The surface that this nanobody covered was largely helical and belonged to a nuclear transport factor 2 family protein from Alphaproteobacteria. It combined a nonpolar patch of methionine, leucine and alanine with a highly charged helix near the C-terminus. All structures and changes in binding described here were predicted by computation, and none was measured.

Target sequence: MSNAASFLEKWHKAVKHSDMDLLSTIVAEDASLLSPAFWKPREGKEKVLMVLAAVTDTFEGLTYTKEWVDGDELILEFSTSVGGKQMKGIDRITLDESGKLKEIEVLIRPMNGLMALAAALDERLKGIADKKHRFSDTA

Starting nanobody, numbered sequentially along the chain: EVQLVESGGGQVETGGSLRLSCQASGSTANIKSLAWFRQRPGKEREFVATIFIKNGFATYGSSVKGRFTISRDNAKSTVYLQMNSLKPEDTAVYYCYAPRFGGDSWGQGTQVTVSS

Predicted structure:
């Protein structure tokens, strides 16, 4: 089983059940996350897991629709909603040599869905000391 | 409106343990996370821990990581803070906090005093 195939099996299981313990086993210590709302990446496994936990707690009816794999590079197309706002996006994932997530970039449309997601994440992450990734502080 | 009531504070010797509770009441359906903050004498409020209500994910401030554990009992609308290996520097008023769209909610606070 390839690194990508093994990763995807665990990724889908973890995301479907919001299983952060399982997700932790497939995220690299030096992982980074590039969100659709903020330019500056979140660096390190702890911050990446925190954001992924908030997202999986927020998404309604998350469905992966089409997936592309080229070696250790993956693009996973999904649809979901937040507060009744429908959205589509992609997870662009790069795996490291051990088959763990080293980078994830998330791209989402349309604007009102992205805004609803950003607000919902802020409601979970408000008060945690990383102000450079808070929706309410970007103005 | 949401009301948050803390309990379980008190005095304990260095190395001891305490368990704080925060019970939420009122319009609790919109609470997505609950957190603990503390205010040490002469200091600003600082983040201690948060938990996401739905999936249970928890994260901690660096000064308490490994010693404190946050948990929830959704059936009781209650969040707990288990504080182990307490130090004099943990002496503070501990506040429960619910971030909310349109206005945050804070509890009244409960005093924790750790003697040398």

At the start, the binder's CDR2 loop laid F52 and F57 over the nonpolar patch around target M50 and A53. CDR1, CDR3 and several framework residues met the charged helix between target E123 and I128. Each step edited the incumbent, meaning the best binder design so far.

The first step combined T50I, F52P and F57H in CDR2, and predicted binding was far weaker. T50 had touched target I128, F52 had reached from target A53 to L125, and F57 had covered target M20, L49, M50 and A53. The variant could not be placed reliably. Stripping two phenyl rings from a nonpolar surface was a plausible cause, although no edit could be blamed individually.

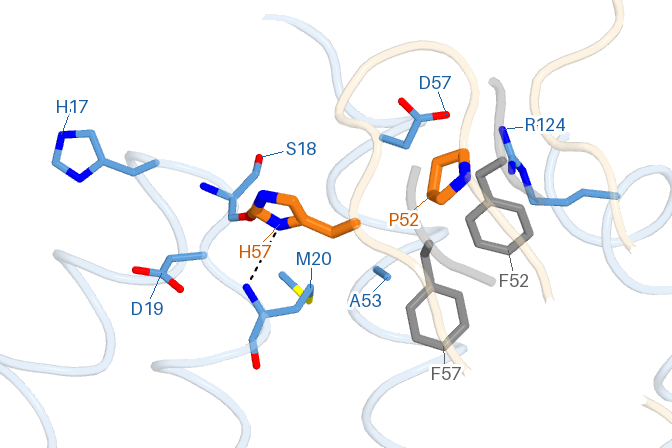
F57H and F52P near target M20, A53, D57 and R124, with old side chains gray, new ones orange and target residues blue. Throughout, dashed lines are the polar contacts of just the one model drawn; a bond that most other predictions lack is treated as absent in the text.

D104E, in CDR3, made predicted binding stronger and was carried forward. The aspartate had formed a salt bridge with target K126, whereas the longer glutamate had no stable partner. Meanwhile, binder Y97, R100 and G103 gained hydrogen bonds to K126. The benefit may therefore have come from the loop settling differently around that residue.

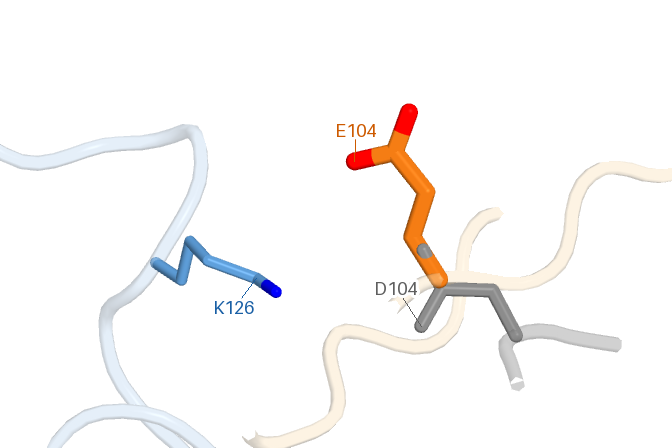
D104E beside target K126.

With F101R, also in CDR3, predicted binding became far weaker. In the incumbent, the phenylalanine had rested against target A119 and D122, but the arginine only grazed target E123. The binder shifted, and its S33 lost a hydrogen bond to the E123 backbone. In this arrangement, the ring seemed to help seat the loops on the helix.

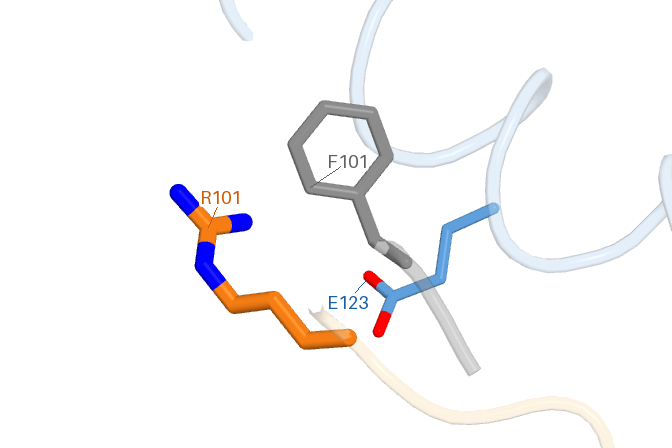
F101R near target E123, with the old binder laid onto the new pose.

The CDR1 edit S33I weakened predicted binding and was dropped. Serine had hydrogen-bonded to the backbone of target E123 and R124. Isoleucine, which has no hydroxyl, gave up those bonds while staying against R124 and reaching target I128. Binder N55 also lost hydrogen bonds to target A53 and D57, and binder K32 came close to the like-charged R124. The added nonpolar contact apparently did not cover these costs.

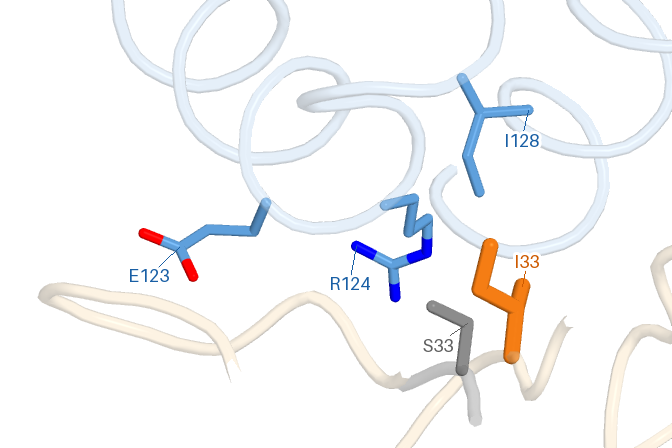
S33I with target E123, R124 and I128.

Next, K32F and S33I in CDR1 came together with P99T in CDR3, giving far stronger predicted binding and a new incumbent. F32 lay against target E123 and R124 as the lysine had, but without a positive charge. I33 and T99 both contacted target R124 and I128, and T99 made a hydrogen bond to the R124 backbone, which proline could not donate.

The binder also moved, bringing framework F37 against target K131 and F135, and framework R45 against F135. Binder F47 left I128, and F52 left target R124 and L125. Since S33I alone had been unfavorable, the gain needed at least one of its companions, though their shares could not be separated.

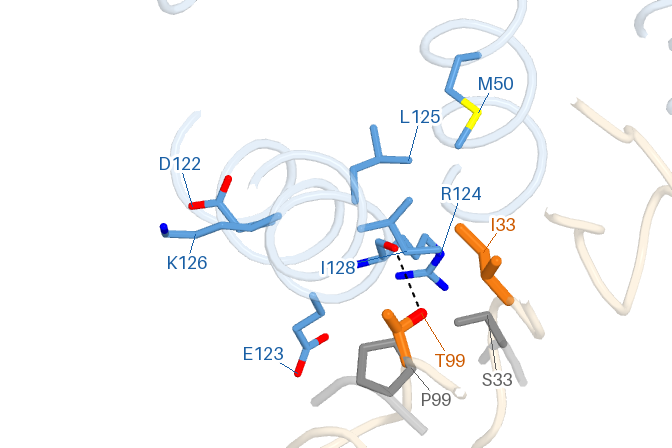
P99T and S33I among target M50, E123, R124, K126 and I128.

Predicted binding was far weaker after F32Y in CDR1 joined F57I and T59K in CDR2. F32 had contacted target E123 and R124, F57 the nonpolar patch, and T59 target E46. Lysine near a glutamate might look attractive, but no dependable complex emerged to show such a pairing. The added hydroxyl, the lost ring or the new charge could each have contributed.

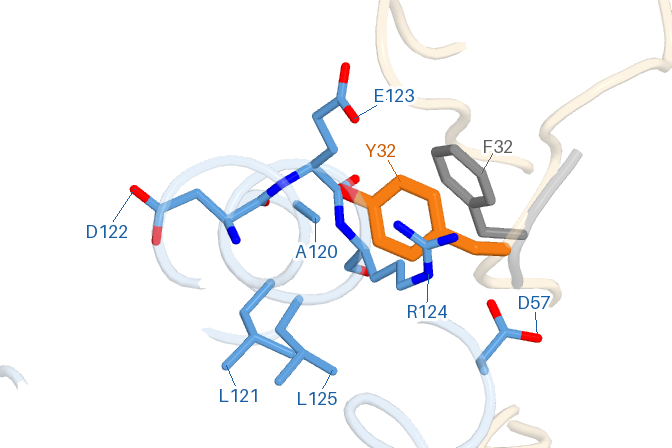
F32Y near target D57, E123 and R124, with the variant laid onto the earlier design's pose.

K54R, in CDR2, left predicted binding about the same, so the incumbent stayed. Lysine had only brushed target D57, while arginine formed a salt bridge with it and a hydrogen bond to its backbone. The arginine also approached target R124, and repulsion between the two may have cancelled the benefit.

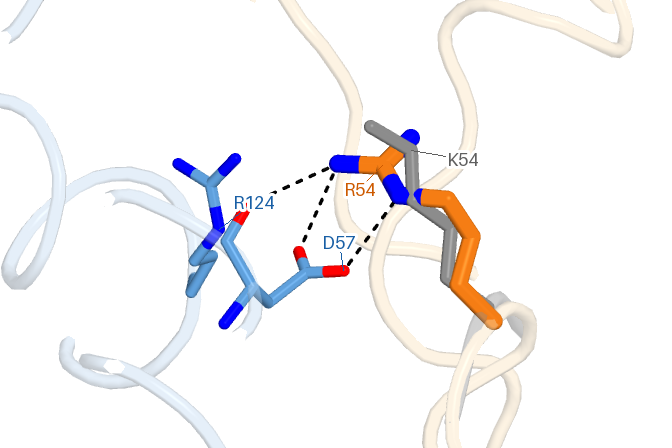
K54R with target D57 and R124.

After A29S in CDR1, predicted binding was essentially unchanged, and the edit was not kept. Neither alanine nor serine held a lasting contact with the target, so the added hydroxyl presumably had nothing to engage.

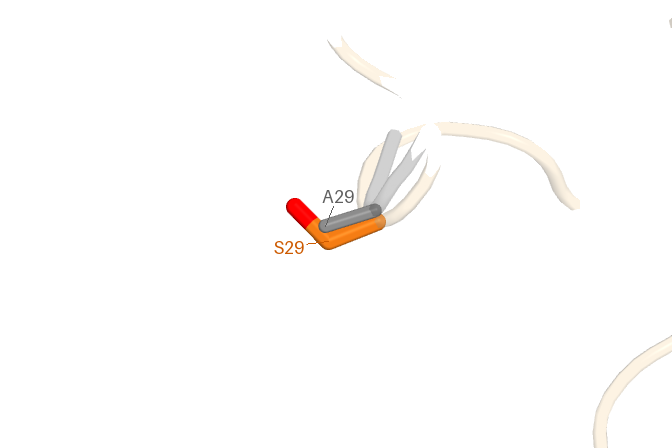
A29S, with no target residue close enough to be drawn.

Combining the CDR1 reversions F32K and I33S with T99K in CDR3 made predicted binding far weaker. All three incumbent residues had gathered around target R124, and the variant had no trustworthy placement. It differed from the earlier D104E incumbent only in having lysine instead of proline at 99, which suggested that a long, positive side chain there was poorly suited to the neighborhood of R124.

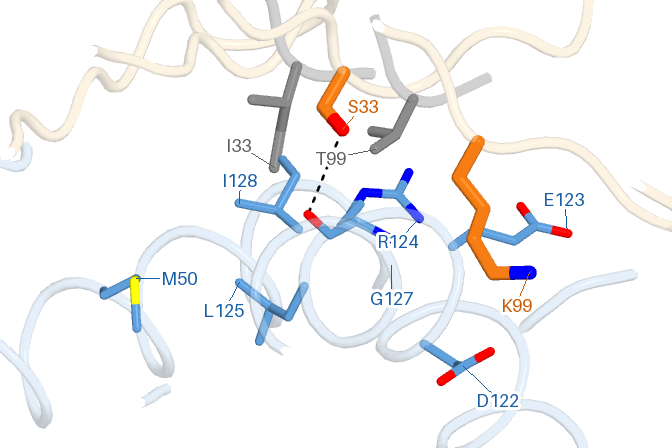
T99K and I33S among target M50, E123, R124 and I128.

The single CDR3 edit T99N gave much weaker predicted binding. Asparagine kept the hydrogen bond to the backbone of target R124 and added one to that of E123, but it lost threonine's close fit against R124 and target I128. Threonine has a methyl group beside its hydroxyl, and this compact, partly nonpolar shape seemed to matter more than an extra hydrogen bond.

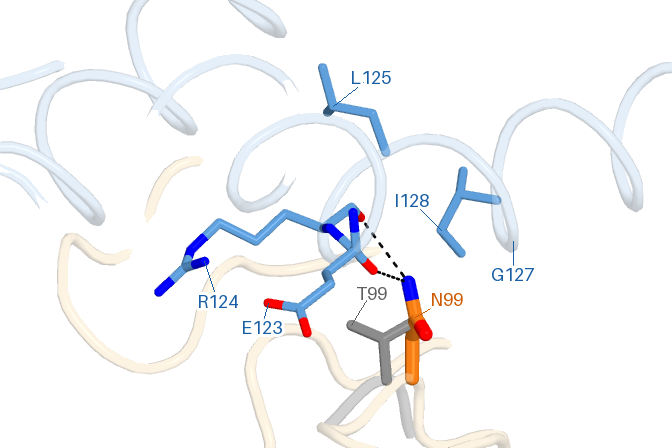
T99N beside target E123, R124 and I128.

When F57H in CDR2 was joined by T99E and G102H in CDR3, predicted binding was far weaker. No convincing complex was found, leaving only the old contacts as a guide. Histidine made the ring facing target M20 and M50 more polar, glutamate put a charge where T99 had met target I128, and the other histidine added bulk where glycine had skimmed target E123. Any of these could have been costly.

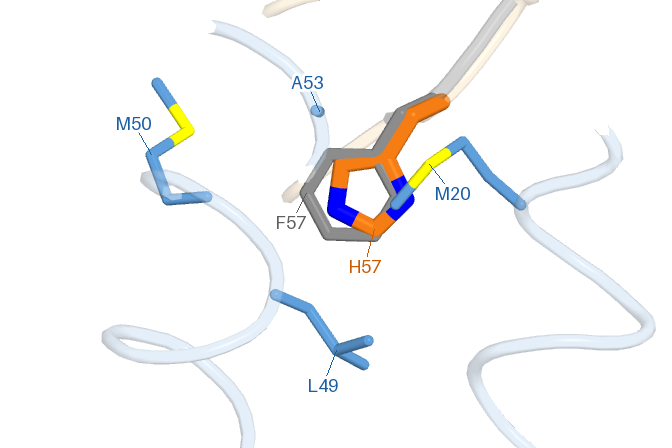
F57H at target M20, L49, M50 and A53, with the variant laid onto the earlier design's pose.

F32L, in CDR1, weakened predicted binding greatly. Leucine still touched target E123 and R124, so the local contacts did not explain the result. Farther away, binder F37 and R45 lost their hold on target F135, and F37 traded target K131 for I128. The flat aromatic ring may have supported the orientation that let the framework reach farther along the helix.

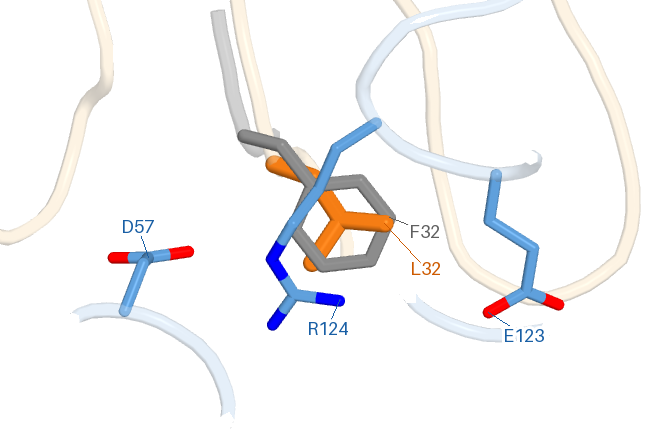
F32L with target D57, E123 and R124.

A step carrying N55Y and F57I in CDR2 and Y97H in CDR3 produced far weaker predicted binding. N55 had touched target M20 and hydrogen-bonded to target T56 and the A53 backbone, F57 had covered the adjoining patch, and Y97 had leaned on target I128 and K131. The variant's position was uncertain. Both halves of the interface had been edited at once, so the loss could not be assigned to either.

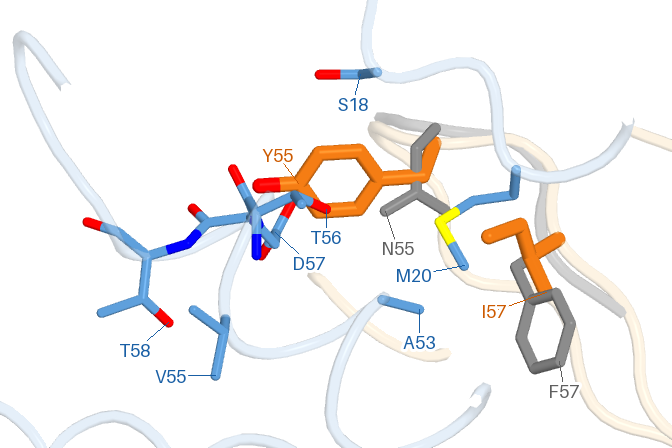
N55Y and F57I near target M20, A53, T56 and D57, with the variant laid onto the earlier design's pose.

Predicted binding was much weaker with F52L alone. This CDR2 phenylalanine had sat on target M50, A53 and A54, and with leucine the binder found no reliable placement. Alanines leave a helix face shallow and nonpolar, and a broad ring probably covered it better than a smaller, branched side chain could.

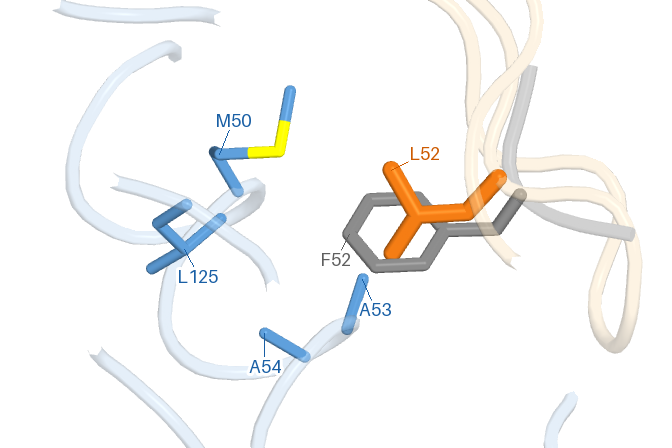
F52L with target M50, A53, A54 and L125.

I33W, in CDR1, led to far weaker predicted binding. Tryptophan retained the contact with target I128, reached target M50 and hydrogen-bonded to the backbone of target R124. However, binder T99 lost both its hydrogen bond and its close contact with R124. The large indole appeared to win its contacts at the expense of a valuable neighbor.

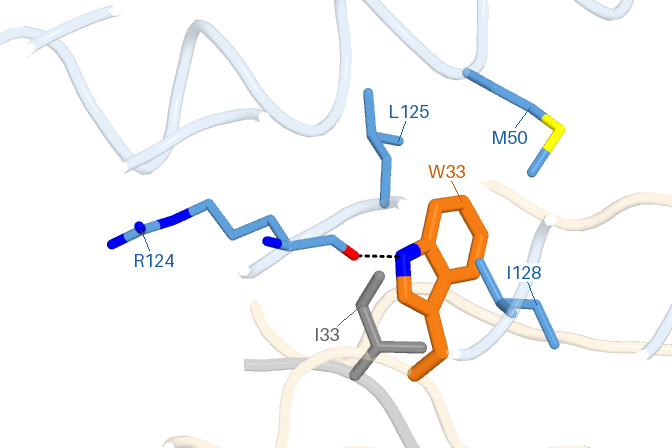
I33W among target M50, R124, L125 and I128.

F101R was then tried in the current CDR3, where it made predicted binding stronger and was kept. Here the phenylalanine had only slight contact with target E123, whereas at the earlier attempt it had rested on target A119 and D122, so replacing it probably cost less. The contacts did not explain the gain itself, since the arginine's only notable neighbor was the like-charged target R124.

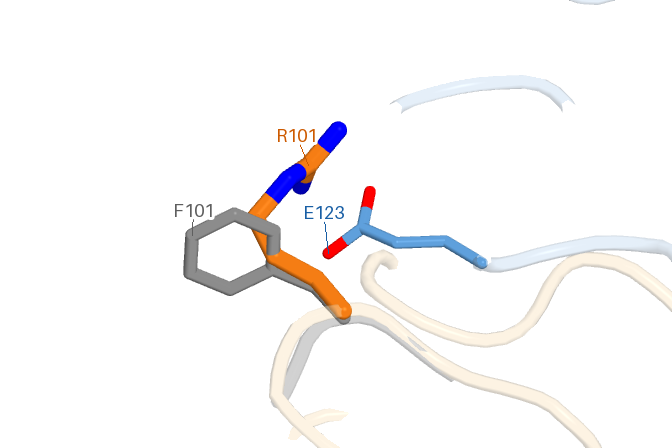
F101R beside target E123.

That design was the best overall. It carried K32F, S33I, P99T, F101R and D104E, its interface was modelled with confidence, and its predicted binding was far stronger than the starting nanobody's.

Final sequence: EVQLVESGGGQVETGGSLRLSCQASGSTANIFILAWFRQRPGKEREFVATIFIKNGFATYGSSVKGRFTISRDNAKSTVYLQMNSLKPEDTAVYYCYATRRGGESWGQGTQVTVSS

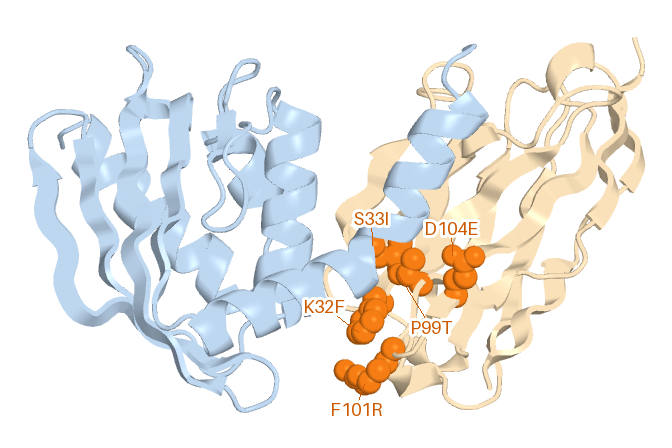
The whole final complex, with the target pale blue, the binder pale orange and side chains that differ from the start shown as orange spheres.

The predictions favored a binder that held both parts of this surface. On the nonpolar patch, that meant phenylalanine at binder positions 52 and 57, with N55 supplying hydrogen bonds at the edge, although only 52 was tested alone. Around target R124 and I128, they favored an aromatic ring at 32, a medium-sized nonpolar side chain at 33 and threonine at 99, taken as a set. Farther along, binder F37, R45, Y97 and W106 covered target K131 and F135 between them, and binder E104 formed a salt bridge with K131. Arginine at 101 was favored only in the later arrangement, where the ring it replaced had little contact.

The predictions argued against shrinking the rings at 32 or 52 to leucine, enlarging 33 to tryptophan, or putting asparagine or lysine at 99. Every combination that removed F57 also fared badly. On this target, an added hydrogen bond or salt bridge brought no predicted gain when it came with a poorer fit or a nearby like charge.